Mutating a minibinder against an OsmC family peroxiredoxin

The target is an OsmC family peroxiredoxin from Actinomycetes.

Target sequence: MLHLSVALCVLNDTYREAERLGVEVEGVAVEADGNFDDEWRSTGIEYCVTLDSRAPVEALERLGAVIDEVAEIPRAVRAGAPVRKRI

Starting binder sequence: HHNHRGRVRIVLYPKGKGEMDLYVTIERDDDTRRIVIHLEIEDDDRVRASVYVRRSSDGDDREKEGDYVFNENPSDRTDIVRLLAEIIFKILDQ

The two are predicted to dock like this:
């Protein structure tokens, strides 16, 4: 589920930021890939975004950088935020 | 120890006028599920998600079809992500 959450978050942020920046995209593909140990703990996650767009490469590169900066789930995983159960 | 591989690929194709197709591939070790979700806005107040599922991890290519209707006005991209996650989690519980 962690990889699915990462991929969905990035997908949503891609669509949102493309509209905000005026970059037209015909399609968006997001991959989230990683491994788990024998106790099903993540050993790392990579994601990538592929854009189907006629926009200039420079605009697409800016979009990709903004997405990586603002995406909430990748940022939380990258920071290793603690999770606590509330009684 | 042996690593358990997990890969998720999600492809969104906007089709205009409030329609979109979402293709989800979930791979876990030797189990692969392909989910296609067609989203459309009905009557301005509802979102219909038509869901098609294929599982080919053991050579079973059967498709499973279902419809999900949500009584929400998804004016926010966060609402779209929530709807998609809800659908996919229900499918994975089957």
């Amino acid at each position: 589920m962690l990889h699915l959450s990462v991929a969905l978050c990035v997908l949503n942020d891609t669509y949102r930021e493309a509209e905000r920046l005026g970059v037209e995209v015909e399609g968006v593909a997001v991959e989230a890939d990683g491994n788990f140990d024998d106790e099903w703990r993540s050993t790392g996650i990579e994601y990538c975004v592929t854009l189907d767009s006629r926009a200039p490469v420079e605009a697409l590169e800016r979009l990709g950088a903004v997405i990586d900066e603002v995406a909430e789930i990748p940022r939380a995983v990258r920071a290793g935020a603690p999770v606590r159960k509330r009684i | 120890h042996h690593n358990h591989r997990g890969r998720v690929r999600i492809v969104l194709y906007p089709k205009g006028k409030g329609e979109m197709d979402l293709y989800v591939t979930i791979e876990r070790d030797d189990d692969t599920r392909r989910i296609v979700i067609h989203l459309e806005i009905e009557d301005d107040d509802r979102v219909r998600a038509s869901v098609y599922v294929r599982r080919s991890s053991d050579g079973d290519d059967r498709e499973k079809e279902g419809d999900y209707v949500f009584n929400e006005n998804p004016s926010d991209r966060t609402d779209i992500v929530r709807l998609l996650a809800e659908i996919i989690f229900k499918i994975l519980d089957q």

All structures and binding effects described here are predicted by computation, not measured.

Step 1. In the binder's first strand, Val8 rests against target His3 and Leu4, Leu12 against target Leu11 and Tyr15, and Tyr13 against target Gly27. What does V8D/L12D/Y13W do?

Prediction: Binding is far weaker, and no reliable pose emerges. Burying negative charges against the target's helix is probably costly, though the three mutations cannot be judged separately. The starting design stays.

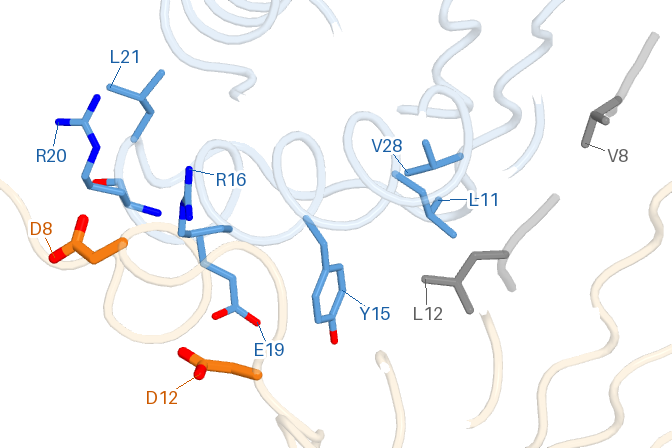
V8D/L12D, overlaid on the earlier pose near target Leu11, Tyr15 and Val28, with old side chains gray, new ones orange and target residues blue. Dashes in these pictures mark polar contacts in a single prediction; the text follows the consensus of the predictions, so the two can differ.

Step 2. Arg77, in the binder's helix, only grazes target Asn12. How does R77I fare?

Prediction: The modelled interface is about as good as before. Ile77 lies against target Tyr15, and binder Thr78 gains a hydrogen bond to target Asn12, yet these bring no clear benefit. The mutation is set aside.

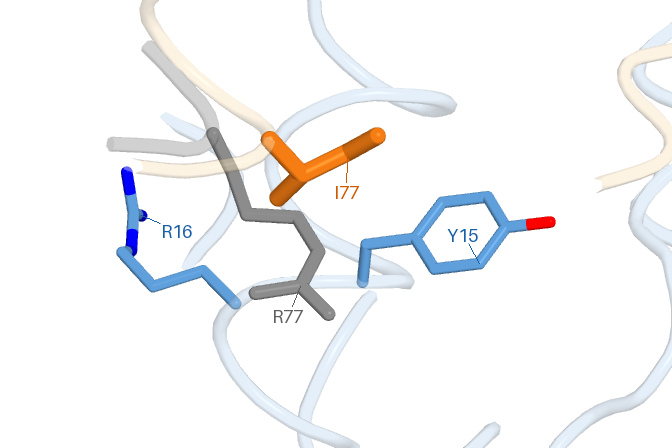
R77I near target Tyr15 and Arg16, with the old binder overlaid on the new pose.

Step 3. Binder loop residue His2 brushes target Phe36 and Asp38, while first-strand Ile10 sits against target Ala7 and Leu8. What follows from H2F/I10V?

Prediction: Binding is essentially unchanged, and neither mutation is kept. Phe2 makes a backbone hydrogen bond to target Asp38. Val10 touches target Ala7, Leu11 and Val30, so a smaller branched hydrophobic residue seems to fit too.

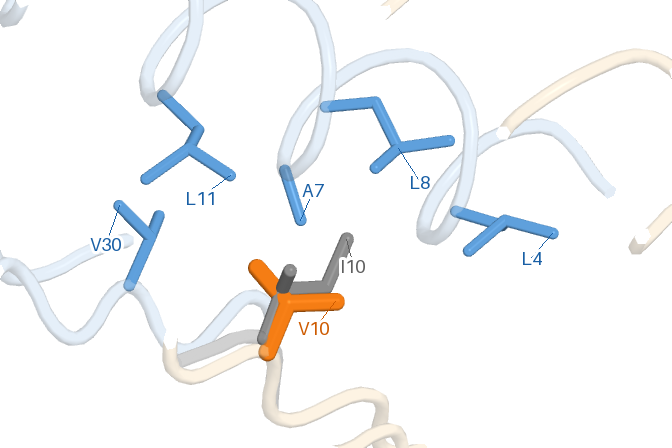
I10V among target Ala7, Leu8, Leu11 and Val30.

Step 4. His4, in the binder's first strand, pairs its backbone with target Phe36 and leans on target Trp40. Binder Arg77 skims target Asn12. What is the effect of H4I/R77N?

Prediction: The variant is predicted to bind worse, has no dependable pose and is dropped. Isoleucine may suit Trp40 less than a flat histidine ring does, but Asn77 could also be responsible.

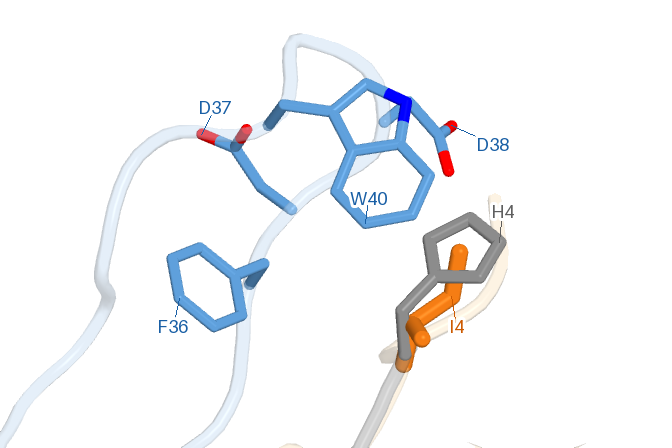
H4I beside target Phe36 and Trp40.

Step 5. Binder Leu12 touches target Leu11 and Tyr15, and Leu92, in the binder's helix, meets target Met1. What happens with L12I/L92F?

Prediction: The modelled interface deteriorates and the pose becomes uncertain, so the starting design remains. Both residues stay hydrophobic, which suggests a problem of shape at one site or both.

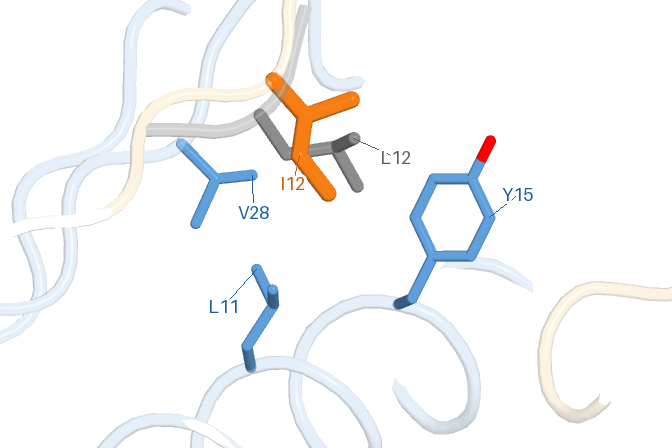
L12I with target Leu11, Tyr15 and Val28.

Step 6. Gly6, in the binder's first strand, makes backbone hydrogen bonds to target His3 and Gly34, and binder Arg77 hardly reaches target Asn12. What does G6V/R77I bring?

Prediction: Binding is stronger, and this becomes the best design so far. Val6 keeps those bonds and nestles against target His3 and Phe36, while Ile77 again meets target Tyr15. Since R77I alone was neutral, valine is the likely contributor, alone or with Ile77. It fills space that glycine left empty and favors a strand conformation.

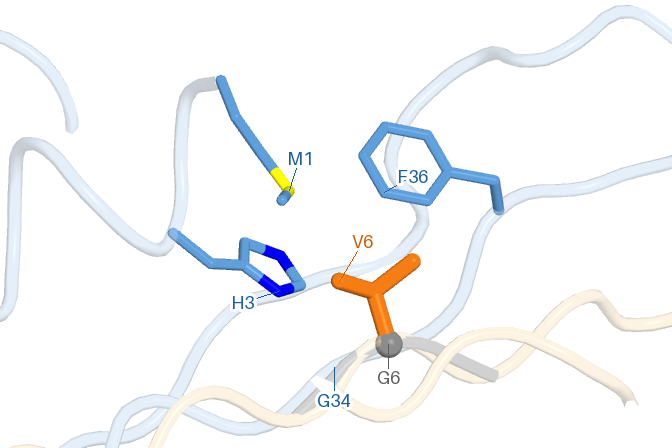
G6V among target His3, Gly34 and Phe36.

Step 7. Binder Tyr13 now lies against target Glu26, Gly27 and Asp52, hydrogen bonding to Asp52. Ile41, in the binder's third strand, has no lasting target contact. How does Y13R/I41V compare?

Prediction: There is little difference, and the pair is not adopted. Arg13 forms a salt bridge with target Asp52, perhaps just replacing what the tyrosine provided. Val41 stays clear of the target.

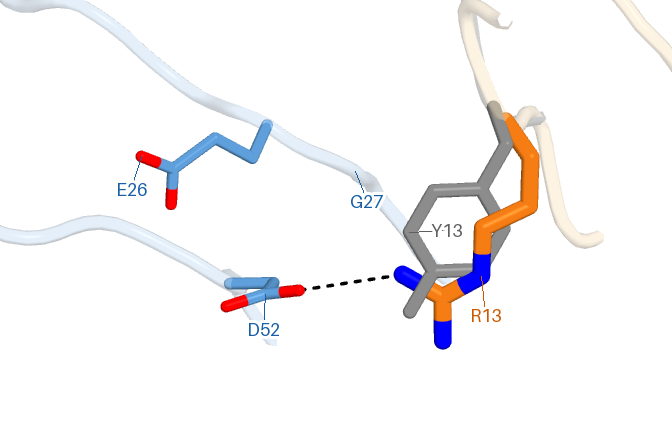
Y13R near target Glu26, Gly27 and Asp52.

Step 8. Binder His4 touches target Phe36 and Trp40, neighboring Arg5 forms a salt bridge with target Asp33, and binder loop residue Asp29 grazes Trp40. What comes of H4Q/R5Q/D29L?

Prediction: The effect is strongly negative, with no trustworthy pose, and the variant is discarded. Removing a ring and a positive charge may loosen this end of the strand, although Leu29 cannot be excluded as a cause.

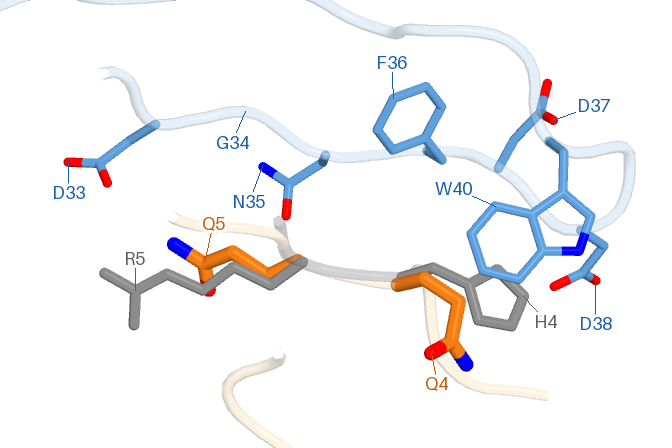
H4Q/R5Q alongside target Asp33, Phe36 and Trp40.

Step 9. Arg7, in the binder's first strand, touches target Asp33 and makes a salt bridge with target Glu31. Phe89, in the binder's helix, rests on target Leu4. What does R7K/F89A do?

Prediction: Binding holds about level, and neither mutation is retained. Lys7 touches only Asp33, and Ala89 loses steady contact. Binder Arg9 takes over the bridge to Glu31, which may compensate.

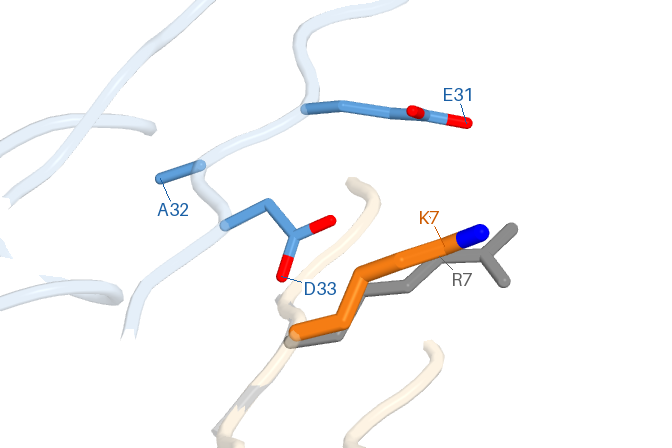
R7K near target Glu31 and Asp33.

Step 10. Asn3, in the loop before the binder's first strand, lies against target Asn35. What is the outcome of N3L?

Prediction: The modelled interface improves, giving a new best design so far. Leu3 reaches both Asn35 and Asp37 of the target. Even polar residues have carbon surfaces, and leucine probably covers more of them than asparagine did.

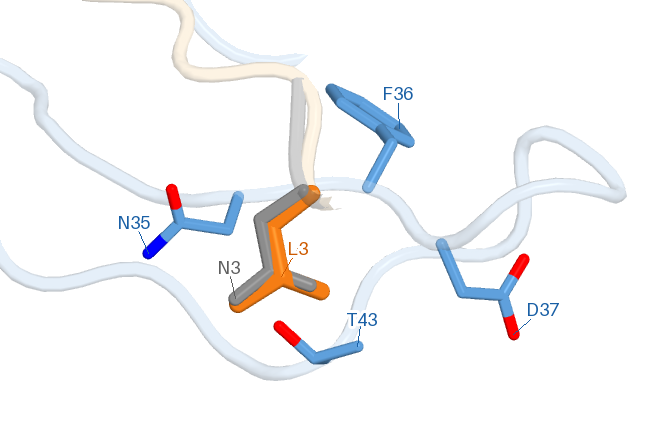
N3L beside target Asn35 and Asp37.

Step 11. Binder Arg5 pairs with target Asp33, while binder Leu92 now just brushes target Met1 and Leu4. How does R5E/L92G fare?

Prediction: This variant is predicted to bind much worse and is left behind. Glu5 loses the salt bridge and only skims target Gly34 and Asn35, although binder Arg7 now bridges to Asp33. Gly92 has no steady contact. Charge repulsion from Asp33 and a helix loosened by glycine are both plausible causes.

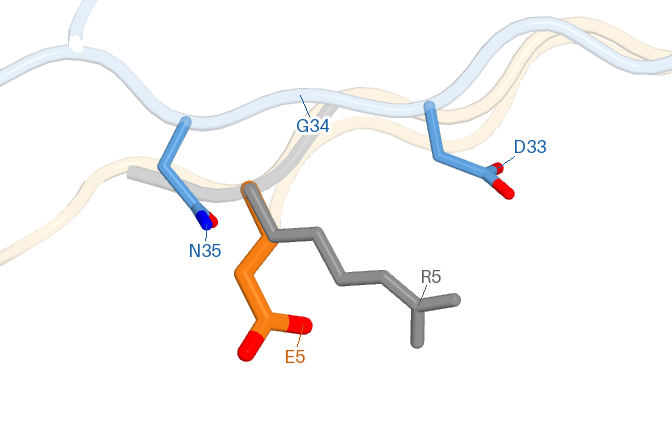
R5E near target Asp33, Gly34 and Asn35.

Step 12. Binder Val6 sits against target His3 and Phe36, and binder Leu12 against target Leu11 and Tyr15. What results from V6Y/L12E?

Prediction: Binding is far weaker, so both mutations are dropped. Tyr6 still touches His3 and Phe36 but loses the backbone hydrogen bond to His3. Glu12 hydrogen bonds to Tyr15 but leaves Leu11, and binder Pro14 loses contact with Tyr15. Tyrosine may be too bulky, or the charge poorly accommodated, or both.

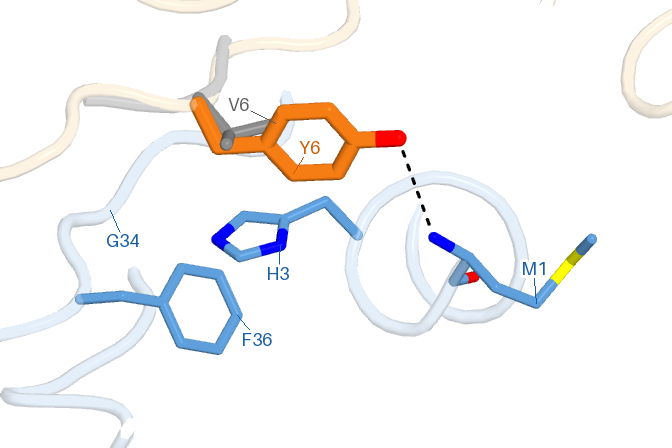
V6Y among target His3, Gly34 and Phe36.

Step 13. Besides touching target Leu11 and Tyr15, binder Leu12 pairs its backbone with target Val28. What does L12S do by itself?

Prediction: Binding hardly shifts, and leucine stays. Ser12 keeps those contacts, and its hydroxyl bonds to Tyr15 and the backbone of Val28, perhaps offsetting the lost hydrophobic surface. The site evidently accepts a small, uncharged polar residue.

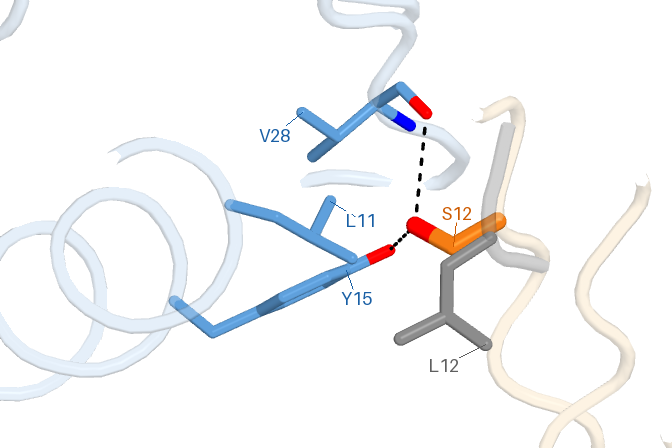
L12S with target Leu11, Tyr15 and Val28.

Step 14. In the best design so far, binder Tyr13 rests on target Gly27. What is the effect of Y13R alone?

Prediction: The effect is neutral, and tyrosine remains. Arg13 keeps the Gly27 contact and adds a salt bridge to target Asp52. Such a bridge may gain little if water competes for both charges.

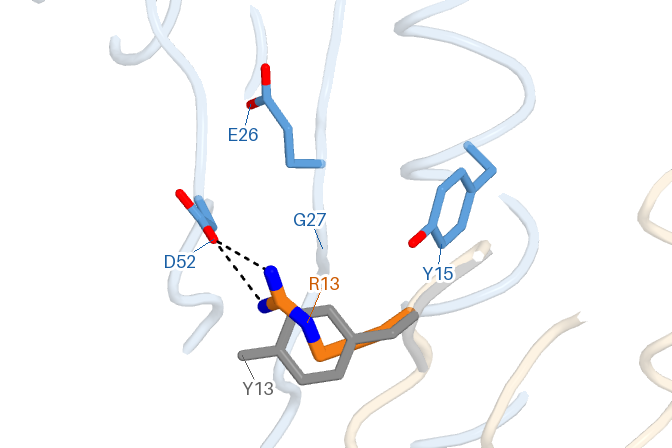
Y13R beside target Gly27 and Asp52.

Step 15. Binder Arg5 bridges to target Asp33, and binder Leu92 lightly touches target Met1 and Leu4. How does R5Q/L92E compare?

Prediction: The modelled interface deteriorates, and the pair is rejected. Gln5 only grazes target Gly34 and Asn35, while Glu92 makes the same faint contacts as leucine. Losing the salt bridge is a likely cause, consistent with steps 8 and 11, but Arg5 is never mutated alone.

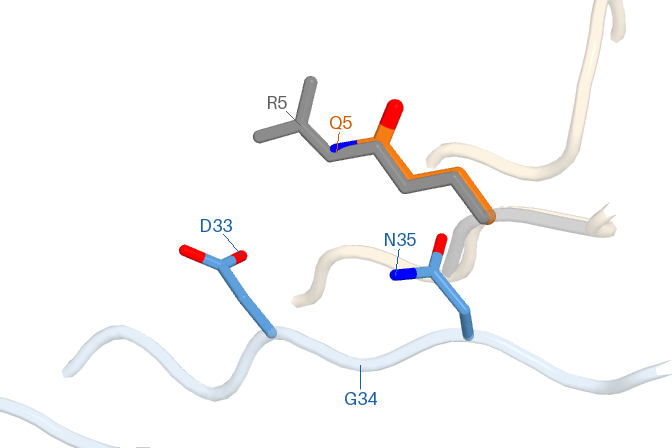
R5Q near target Asp33, Gly34 and Asn35.

Step 16. In the binder's helix, Thr78 hydrogen bonds to target Asn12, and Val81 touches target Leu8 and Asn12. What happens with T78Q/V81I?

Prediction: The variant is predicted to bind better and becomes the best design so far. Gln78 lies against target Asn12 and Arg16, and Ile81 against target Leu11 and Asn12. Binder Ala85 and Phe89 also gain contact with target Leu8. The longer side chains probably fit the two helices together more fully, though their separate shares are unknown.

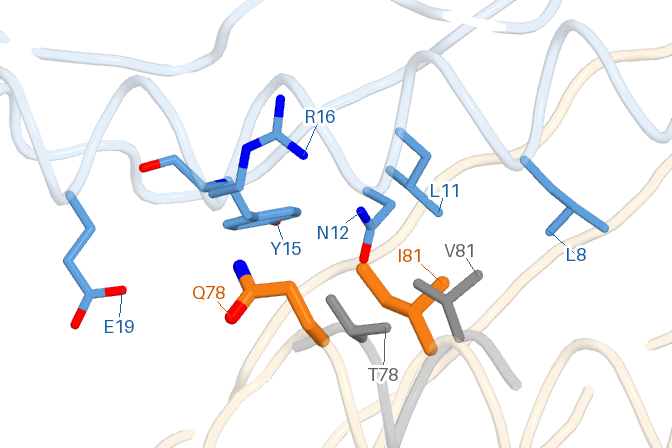
T78Q/V81I facing target Leu11, Asn12 and Arg16.

Step 17. Binder Thr25, Glu40 and Ser50, in the second, third and fourth strands, make no lasting contact with the target. What does T25L/E40Q/S50N do?

Prediction: The effect is positive, and all three mutations join the best design so far. The new residues also stay off the target, and binder Tyr13 loses a hydrogen bond to target Asp52, so contacts do not explain the gain. An effect on the binder's own fold is possible.

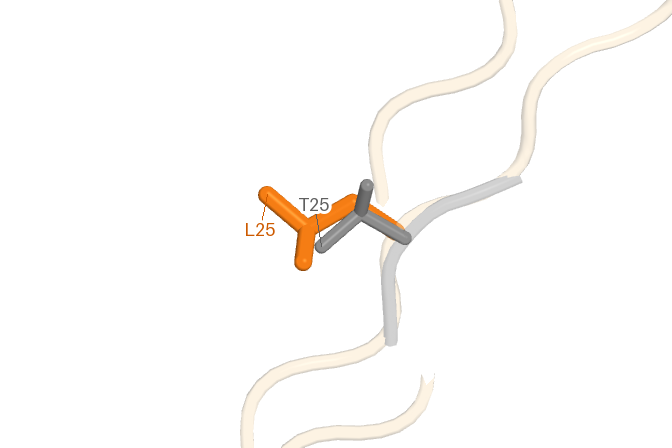
T25L, with no target residue close enough to be drawn.

Step 18. Binder Tyr13 still lies against target Gly27. How does Y13R fare in this background?

Prediction: Binding is much the same, so tyrosine is kept. Arg13 trades the Gly27 contact for a salt bridge with target Asp52, apparently an even exchange.

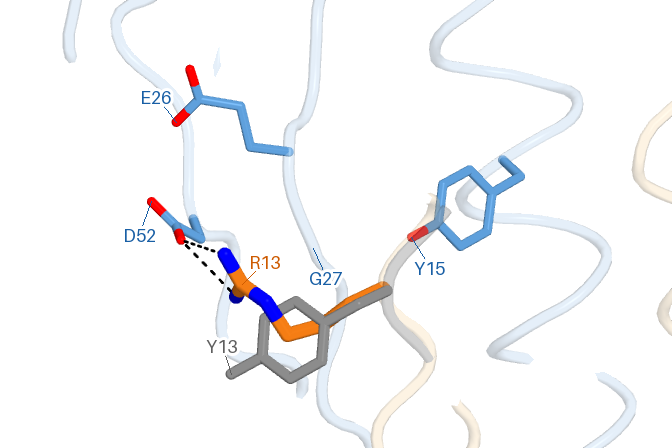
Y13R near target Glu26, Gly27 and Asp52.

The best design overall comes from step 17 and carries N3L/G6V/T25L/E40Q/S50N/R77I/T78Q/V81I. It is predicted to bind far better than the starting design, with a confidently modelled interface.

Final binder sequence: HHLHRVRVRIVLYPKGKGEMDLYVLIERDDDTRRIVIHLQIEDDDRVRANVYVRRSSDGDDREKEGDYVFNENPSDIQDIIRLLAEIIFKILDQ

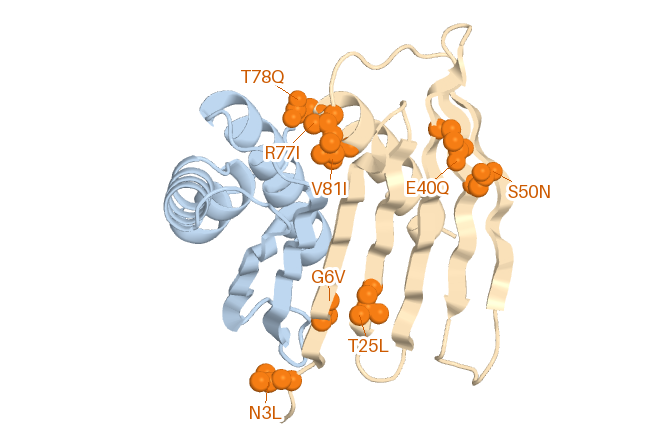
The final complex, with the target pale blue, the binder pale orange and side chains that differ from the start as orange spheres.

What does this target want from a binder? The predictions favor a strand that pairs with the target's strand from Val28 to Phe36, through the backbones of binder positions 4, 6, 8, 10 and 12. They favor a compact hydrophobic residue such as valine at 6, leucine at 3, and retaining His4 beside target Trp40 and Arg5 beside target Asp33. Hydrophobic residues at 8 and 10 cover the target's helix. Position 12 accepts leucine or serine, and position 13 tyrosine or arginine.

The predictions also favor a binder helix laid against the target's helix, with Gln78 and Ile81 together near target Asn12 and hydrophobic contacts from Ile77, Ala85, Ile88 and Phe89, though those of Ile77 and Phe89 appear dispensable. They argue against acidic residues at 5, 8 or 12, tyrosine at 6, isoleucine at 12, and replacing His4, Arg5 or Leu92. Each of these cautions rests on mutations made in combination, so none is established individually.